# Fitting an antibody to acyl carrier protein

The surface of acyl carrier protein covered by this antibody Fv is made of helices and their neighbouring loops. It mixes hydrophobic side chains with serines and acidic residues.

Target sequence: MKPTHAQIVSGIVQLVREATADWDLDLEDLGPDSKLVADLCFSSVDFVHLVASVEMRYGRKLQFEKLLIRDGAYRTELTVGELAQFVDDEYDHESQGPRPA

Starting binder: VH: EVQLQQSGPELVKPGASVKVSCKASGYLSTINAVYWVKQNHGESLEWIAYIRKPGGRGFYNQKFQGKATVTLDKSSSTAFMHLNSLTSEDSAVYYCARLGLINNFWGQGTLVTVSA VL: QAVVTQESALTTSPGETVTLTCRSSTGTITSGSFANWVQEKPDHLFSGLIGVLSIRVPGVPARFSGSLTGDKAVLTITGAQTEDEAIYFCALIYGDNWVFGGGTKLTVL

Folding the sequences together gives this model.
């Protein structure tokens, strides 16, 4: 059963809040427009951990390479909302994918 | 076109301290997390520390706890690593790296030579 | 504390396929997403080749690929070229820390 877009956004925001809980950030404005790198201070290490958490939360492997490449170039930044939209889009395409590890 | 500029080489005596700087320009200034790596004479690499955000605390490889102190200044986009109580074992090339979303951007390295 | 092991040196020829391996002392590498590969060319310059999630860094030739095979991370160069002569480091991520291998010196003759 597919969650709604609003449920996915809320779930991703919660995962990001949990990931950054100990980082001494001001999370009052955490929402879909928050930038992972510039606003939330994510490194690539942090992104890998977040990806793992997202895959666990939704019980499926997501092809994050598609999210990270746009118009033939790698993205330098990603918002929480863009991540949520990607999860929403991939949910439609991959309803029965293999589970990670 | 994306650059991290590190401070120049240091030649110092045992017991001295050095402060290595690493300045980001352009897009790199939006990447907050800065990592520091030591390259030893045998070309092995060791992770030293990272700082996640300006004004935040550093996180250290236990081997370098007490040896290295890292800071990050937001207004200048410059990270600093201070190495104290230097010995010949600290002679190495030191690199900073800013870890973007999926790619790592490296500085050119700073040679530190500790000579009696 | 984890130790990451790589071949110290490998020799190949132009056009050959070569594989470089990366092992953890703590056992199986559970996901290639935590293995990174970095190339050091002569005169110091470090360039990322394979990033997190086994993603090839933009601009890196398609002959470079990263994978997970059994208990190890693998960098494959399909059709090696003379400019691939370099030192290749793998780095494994444990929590917030990077643990580097000793590096593999690849010679292309």
């Amino acid at each position: 059963m597919k969650p709604t877009h609003a449920q996915i956004v809320s779930g991703i925001v919660q995962l990001v809040r949990e990931a950054t809980a100990d980082w001494d950030l001001d999370l009052e404005d955490l929402g879909p427009d928050s930038k992972l790198v510039a606003d939330l201070c994510f490194s690539s290490v942090d992104f890998v951990h977040l990806v793992a958490s997202v895959e666990m939360r939704y019980g499926r492997k997501l092809q994050f390479e598609k999210l990270l490449i746009r118009d033939g170039a790698y993205r330098t930044e990603l918002t929480v909302g863009e991540l949520a939209q990607f999860v929403d889009d991939e949910y439609d395409h991959e309803s029965q994918g293999p589970r990670p590890a | 076109e994306v650059q991290l500029q590190q401070s120049g080489p240091e030649l110092v005596k045992p017991g001295a301290s050095v402060k290595v700087s690493c300045k980001a320009s352009g897009y790199l200034s939006t990447i907050n997390a800065v990592y520091w790596v030591k390259q030893n004479h045998g070309e092995s690499l060791e992770w030293i520390a990272y700082i996640r955000k300006p004004g935040g605390r550093g996180f250290y490889n236990q081997k370098f706890q007490g040896k290295a102190t890292v800071t990050l200044d937001k207004s200048s986009s410059t990270a600093f690593m201070h190495l104290n109580s230097l010995t010949s074992e600290d002679s190495a090339v030191y690199y900073c790296a800013r870890l973007g979303l999926i790619n790592n951007f490296w500085g050119q390295g700073t040679l530190v030579t500790v000579s009696a | 504390q984890a130790v990451v092991t790589q071949e110290s040196a490998l020799t190949t020829s132009p056009g050959e396929t070569v594989t470089l391996t990366c092992r953890s002392s703590t056992g199986t590498i559970t996901s290639g997403s935590f293995a990174n590969w970095v190339q050091e060319k002569p005169d110091h310059l470090f360039s990322g080749l394979i990033g997190v999630l086994s993603i090839r860094v933009p601009g890196v030739p398609a002959r470079f690929s990263g994978s997970l095979t059994g208990d190890k991370a693998v960098l494959t160069i399909t059709g090696a070229q003379t400019e691939d002569e370099a030192i290749y480091f793998c780095a494994l991520i444990y929590g917030d820390n990077w643990v580097f291998g000793g590096g593999t010196k690849l010679t292309v003759l």

Every structure and outcome here is computed, and none has been confirmed by experiment. Each candidate is made from the running best and compared with it, and its mutations carry forward only if it takes over. Numbering is sequential along each chain. Binder residues are labelled heavy-chain or light-chain, and all others belong to the target.

## The CDR3 loops and light-chain CDR1

Does heavy-chain I102P with light-chain I93L/D96S strengthen or weaken the modelled complex?

Prediction: It weakens it greatly. Heavy-chain Ile102 lies against target Leu68 and Tyr74, whereas proline meets Thr76 in a shifted pose. Light-chain Leu93 adds Val48, and light-chain Ser96 only grazes the target. Proline may distort the loop, though these mutations cannot be separated.

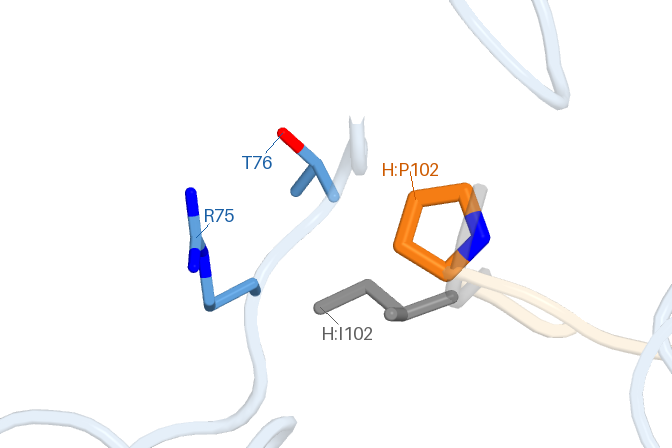
Heavy-chain I102P near Arg75 and Thr76, with the old side chain gray, the new one orange and target residues blue. Only one of the repeated predictions is pictured each time, with dashes for its possible hydrogen bonds; the text goes by what most predictions agree on, which may be fewer bonds.

Is heavy-chain G100D with light-chain S31R/G32L predicted to strengthen or weaken binding?

Prediction: It strengthens binding and becomes the running best. Two previously idle positions join in: light-chain Arg31 forms a salt bridge with target Glu55, and light-chain Leu32 covers Val48 and Ala52. This matching of charge and hydrophobic surface plausibly outweighs the backbone hydrogen bond to Ser44 lost at heavy-chain position 100.

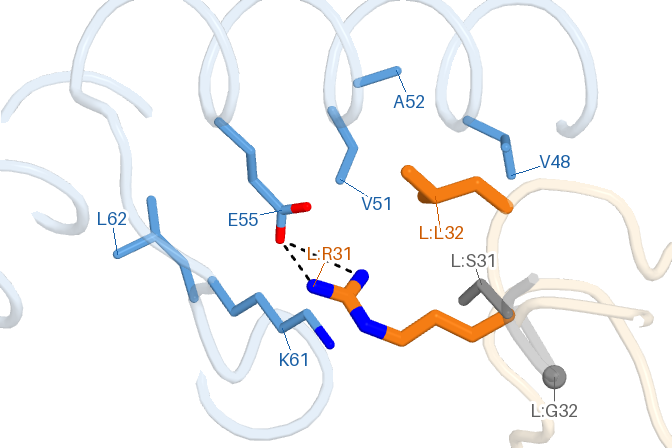
Light-chain S31R/G32L with target Val48, Ala52 and Glu55.

## Around target Ser43, Asp46 and Glu55

Does heavy-chain R52I/L99D impair predicted binding?

Prediction: Yes, binding is impaired. Heavy-chain Ile52 keeps target Trp23 but gives up Cys41 and the salt bridge to Asp46. Heavy-chain Asp99 hydrogen-bonds to Ser44, apparently without making up for the lost charge pair.

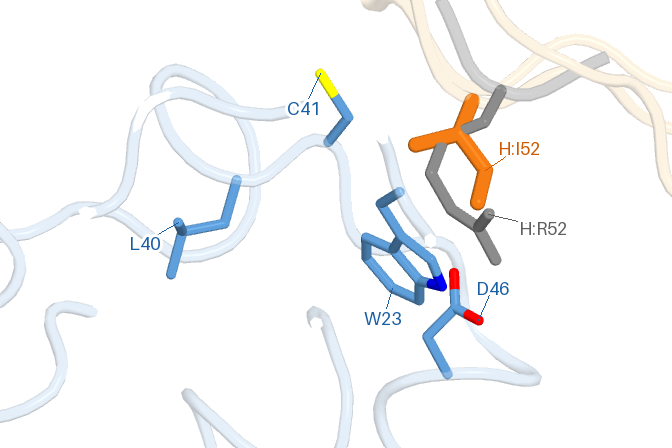
Heavy-chain R52I with target Trp23, Cys41 and Asp46.

Does heavy-chain Y35N/L99I with light-chain G95A strengthen or weaken the modelled complex?

Prediction: It weakens it sharply. Each replaced residue takes a hydrogen bond with it: heavy-chain Tyr35 to target Ser43, the heavy-chain Leu99 backbone to Ser44, and the light-chain Gly95 backbone to His49. Any of these losses could matter.

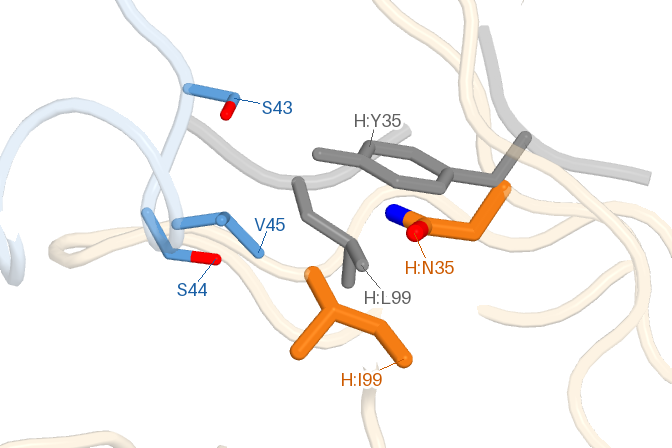
Heavy-chain Y35N/L99I with target Ser43, Ser44 and Val45.

Is heavy-chain R52S with light-chain R31Q expected to strengthen or weaken binding?

Prediction: It weakens binding greatly. The salt bridges to target Asp46 and Glu55 both disappear. Light-chain Gln31 finds Phe64 and heavy-chain Tyr50 hydrogen-bonds to Asp46, but these neutral partners seem poor substitutes for the arginines.

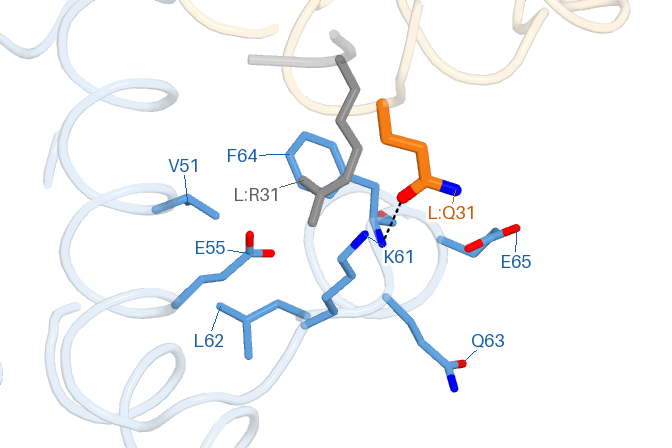
Light-chain R31Q with target Glu55 and Phe64.

Does heavy-chain A33G with light-chain R31A impair predicted binding?

Prediction: Yes, severely. Heavy-chain Gly33 lacks the methyl group that rested on target Ser43, and light-chain Ala31 has neither the reach nor the charge to pair with Glu55.

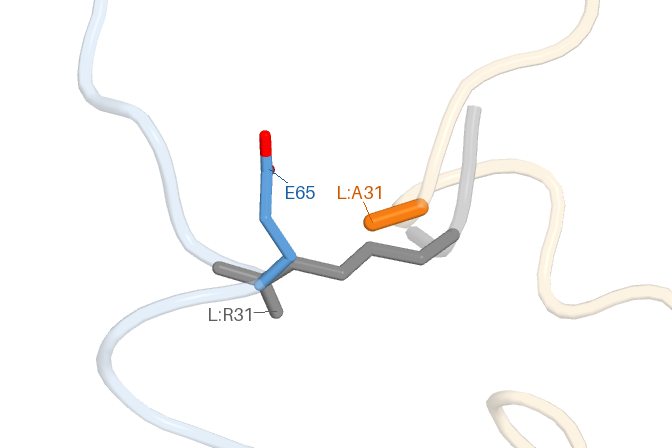
Light-chain R31A with target Glu65.

Does heavy-chain Y35S with light-chain P58V strengthen or weaken the modelled complex?

Prediction: It makes it much weaker. Heavy-chain Ser35 keeps a hydroxyl but is probably too short to reach target Ser43 as tyrosine does. Light-chain Val58 also loses the contact that proline makes with the Tyr74 ring.

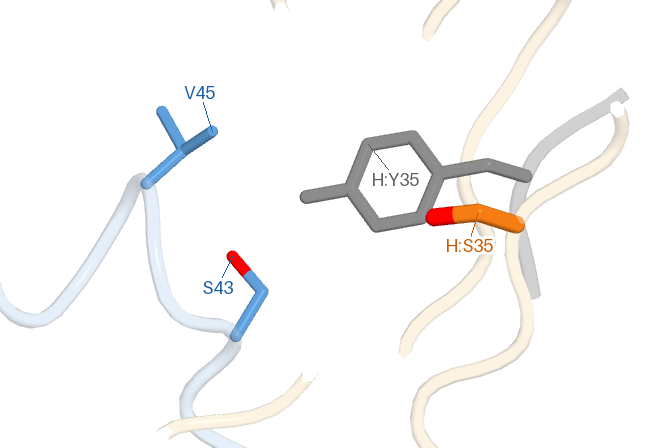
Heavy-chain Y35S with target Ser43 and Val45.

## The hydrophobic patch and its polar neighbours

Is heavy-chain N103Y with light-chain I55F predicted to strengthen or weaken binding?

Prediction: It weakens binding greatly. Heavy-chain Tyr103 settles against target Thr76, while light-chain Phe55 keeps Tyr74 but trades Glu65 and Leu68 for Ile69. Light-chain contacts with Val48 and Ser44 are also lost, suggesting that the added bulk disturbs the wider fit.

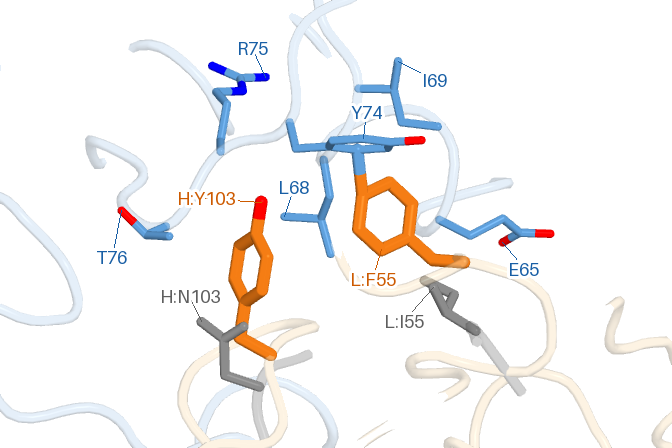
Heavy-chain N103Y and light-chain I55F with target Leu68, Ile69, Tyr74 and Thr76.

Does heavy-chain Y35D/K53Q/L101Q impair predicted binding?

Prediction: Yes, severely. No reliable binding orientation emerges, so the new contacts are unknown. In the running best, heavy-chain Tyr35 bonds to target Ser43, heavy-chain Lys53 bonds to the Asp24 backbone, and heavy-chain Leu101 sits against Val37 and Phe47, where a polar glutamine would probably fit poorly.

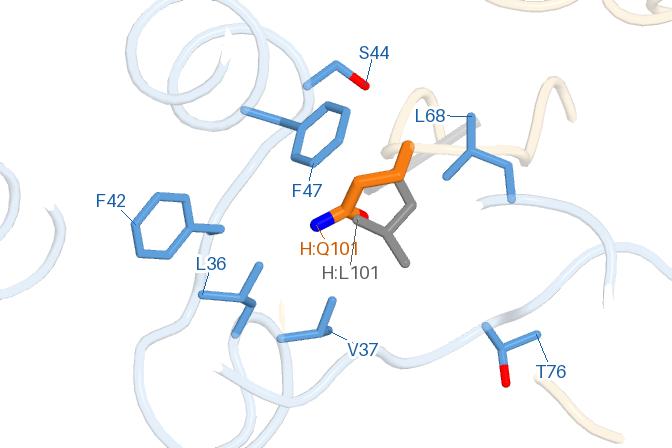
Heavy-chain L101Q with target Val37, Phe47 and Leu68.

Does heavy-chain L99F with light-chain R31S/G95P strengthen or weaken the modelled complex?

Prediction: It weakens it. Light-chain Ser31 touches target Phe64 in place of the Glu55 salt bridge. The backbone hydrogen bonds from heavy-chain position 99 to Ser44 and from light-chain position 95 to His49 dwindle to glancing contacts.

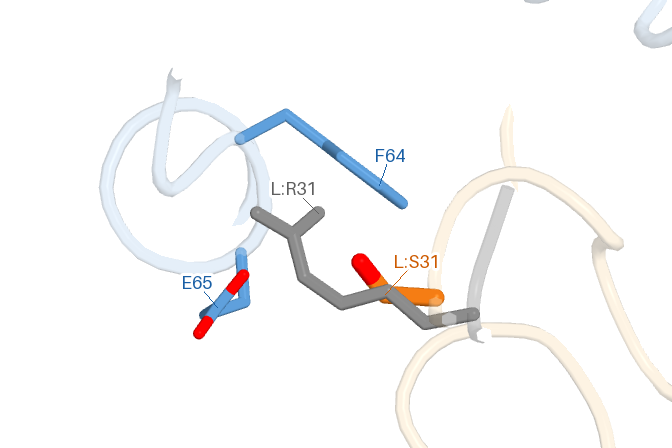
Light-chain R31S with target Phe64 and Glu65.

Is heavy-chain Y27G/R52E/L101I expected to strengthen or weaken binding?

Prediction: It weakens binding sharply. Heavy-chain Glu52 puts a negative charge beside target Asp46, probably turning attraction into repulsion. Heavy-chain Gly27 loses Thr76, and heavy-chain Ile101 keeps Phe47 and gains Leu68 but releases Val37, Thr76 and Glu77.

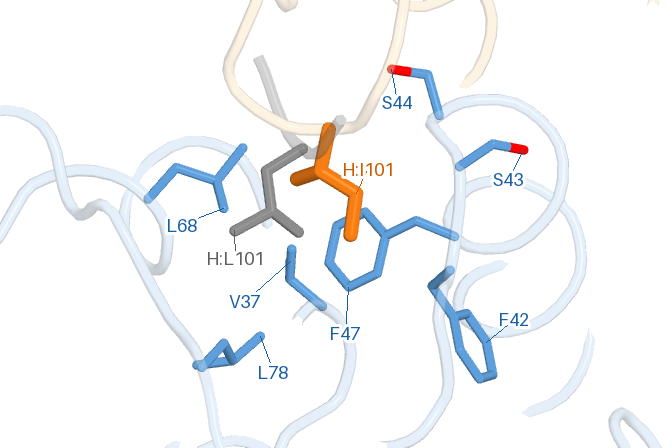
Heavy-chain L101I with target Val37, Phe47 and Leu68.

Does heavy-chain R52P with light-chain R31V impair predicted binding?

Prediction: Yes, greatly. The complex is too uncertain for its contacts to be read. Neither proline nor valine, however, can supply the positive charges that pair with target Asp46 and Glu55 in the running best.

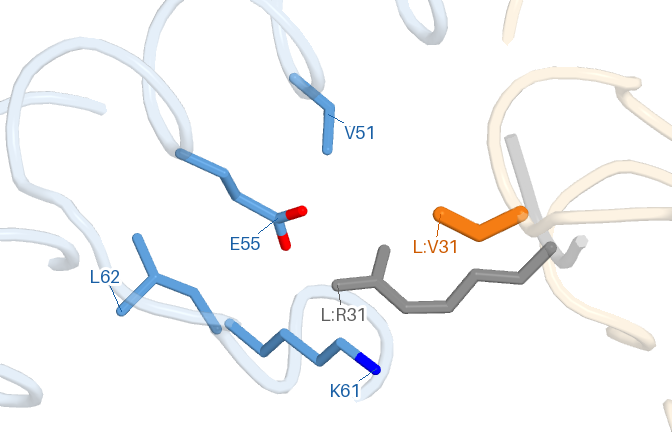
Light-chain R31V with target Val51 and Glu55.

Does heavy-chain N32S/Y35D with light-chain I55S strengthen or weaken the modelled complex?

Prediction: It makes it far weaker. Heavy-chain Ser32 loses target Cys41, and heavy-chain Asp35 loses Ser43. Light-chain Ser55 retains Leu68 and Tyr74 but drops Glu65. All three side chains are smaller and may leave the interface underfilled.

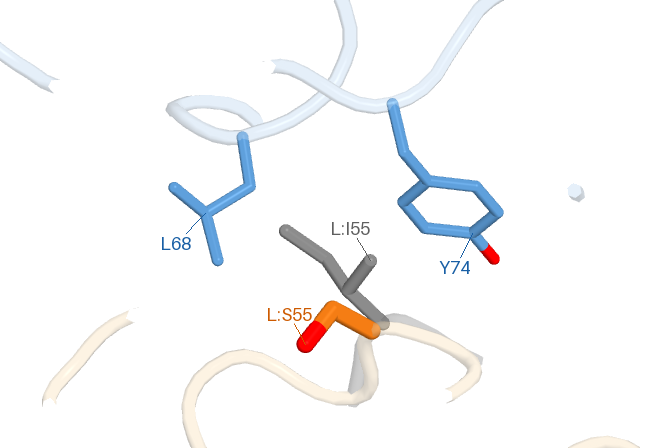
Light-chain I55S with target Leu68 and Tyr74.

## Target Ser44 and its helix

Is heavy-chain L99D with light-chain F34V predicted to strengthen or weaken binding?

Prediction: It strengthens binding and becomes the running best. Where leucine offered a backbone hydrogen bond, heavy-chain Asp99 bonds to both the backbone and side chain of target Ser44. A carboxylate suits the start of a helix, where backbone NH groups lack partners. Light-chain position 34 has no steady contact before or after, so the aspartate is the likelier contributor, though it is not tested alone.

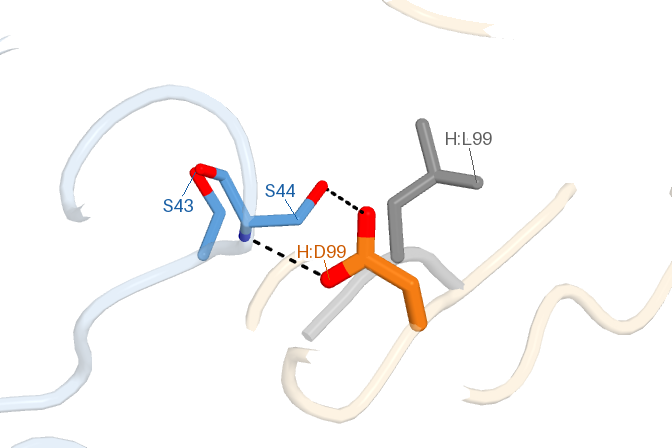
Heavy-chain L99D with target Ser43 and Ser44.

Does heavy-chain R52S with light-chain L32G/I93V impair predicted binding?

Prediction: Yes, severely. Heavy-chain Ser52 loses target Trp23, Cys41 and the Asp46 salt bridge. Light-chain Gly32 gains a backbone bond to His49 but gives up hydrophobic contact with Val48, Val51 and Ala52, while the shorter light-chain Val93 scarcely reaches Val45.

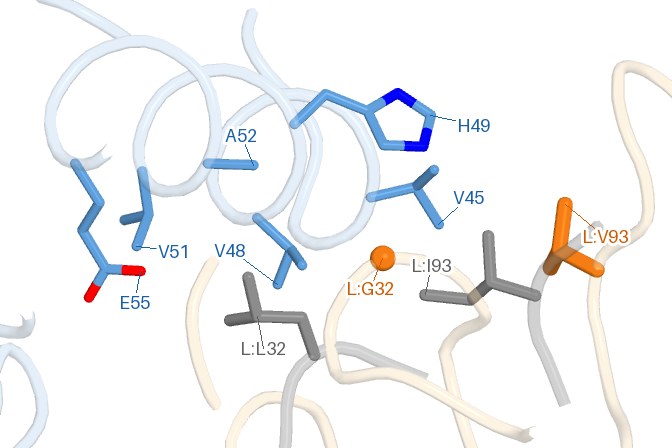
Light-chain L32G/I93V with target Val45, Val48, Val51 and Ala52.

Does heavy-chain Y50Q/I102V strengthen or weaken the modelled complex?

Prediction: It strengthens it, and this candidate becomes the running best. Heavy-chain Val102 keeps target Leu68 and Tyr74 and adds Thr76, whose backbone now bonds to that of heavy-chain Leu101. The smaller valine may let the loop seat more closely. Heavy-chain Gln50 loses tyrosine's hydrogen bonds to Ser43 and Asp46, so its contacts do not explain the gain.

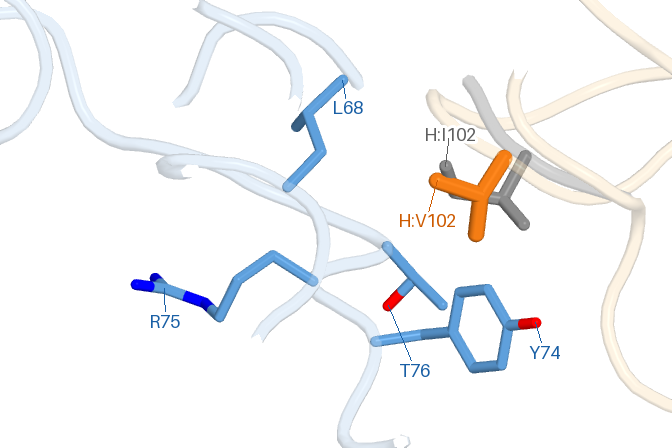
Heavy-chain I102V with target Leu68, Tyr74 and Thr76.

## Around target Phe47 and Leu68

Is light-chain A35V/L53F expected to strengthen or weaken binding?

Prediction: Neither; binding stays about the same, and the running best is unchanged. Light-chain Phe53 extends from target Phe64 onto Phe47, Val48 and Leu68, while light-chain Val35 makes no steady contact. Losses elsewhere, including the bond from light-chain Gly95 to His49, may cancel the extra packing.

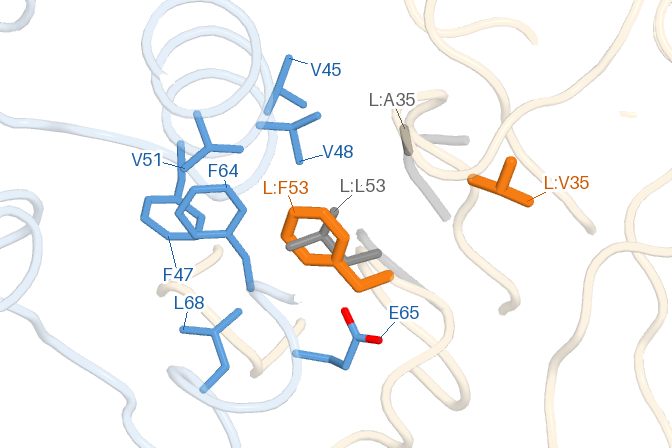
Light-chain A35V/L53F with target Val45, Phe47, Phe64 and Leu68.

Does heavy-chain T30E/L101T impair predicted binding?

Prediction: Yes, binding is impaired. Heavy-chain Leu101 spans target Val37, Phe47, Leu68 and Thr76 through Leu78, whereas the smaller, more polar threonine keeps only Leu68. Heavy-chain Glu30 loses just a faint contact with Ala38, so removing the leucine is the likelier cause.

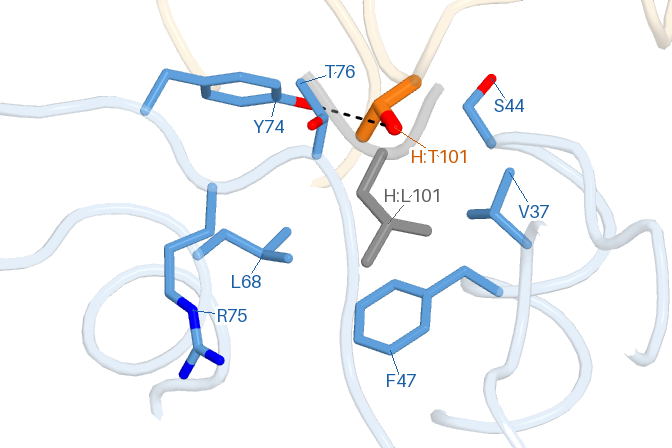
Heavy-chain L101T with target Val37, Phe47, Leu68 and Thr76.

## The whole interface

The overall best carries heavy-chain Y50Q/L99D/G100D/I102V and light-chain S31R/G32L/F34V. It is predicted to bind far better than the starting binder, with a confidently modelled interface.

Final binder: VH: EVQLQQSGPELVKPGASVKVSCKASGYLSTINAVYWVKQNHGESLEWIAQIRKPGGRGFYNQKFQGKATVTLDKSSSTAFMHLNSLTSEDSAVYYCARDDLVNNFWGQGTLVTVSA VL: QAVVTQESALTTSPGETVTLTCRSSTGTITRLSVANWVQEKPDHLFSGLIGVLSIRVPGVPARFSGSLTGDKAVLTITGAQTEDEAIYFCALIYGDNWVFGGGTKLTVL

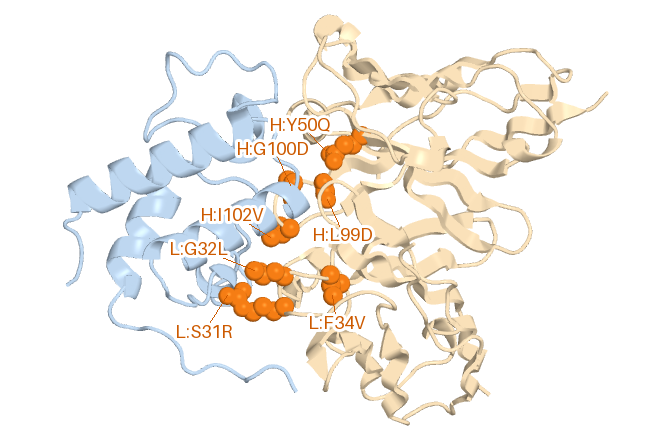
The final complex, with the target pale blue, the binder pale orange and side chains that differ from the start as orange spheres.

What does this target want from a binder? Because the mutations always come in groups, each preference is an inference.

On the hydrophobic surfaces, the predictions favor fitted aliphatic side chains: heavy-chain Leu101 against target Val37, Phe47 and Leu68, heavy-chain Val102 beside Tyr74, and light-chain Leu32 over Val48 and Ala52. Around them, they favor matched polar groups: heavy-chain Arg52 for Asp46, light-chain Arg31 for Glu55, and heavy-chain Asp99 for Ser44. They also favor keeping heavy-chain Tyr35, light-chain Ile55 and light-chain Gly95, since every candidate that replaces one fares worse.

The predictions argue against removing either arginine, putting an acid at heavy-chain position 52 opposite Asp46, or making heavy-chain position 101 polar. Extra aromatic bulk brings no predicted gain in these candidates, even where it touches more of the target.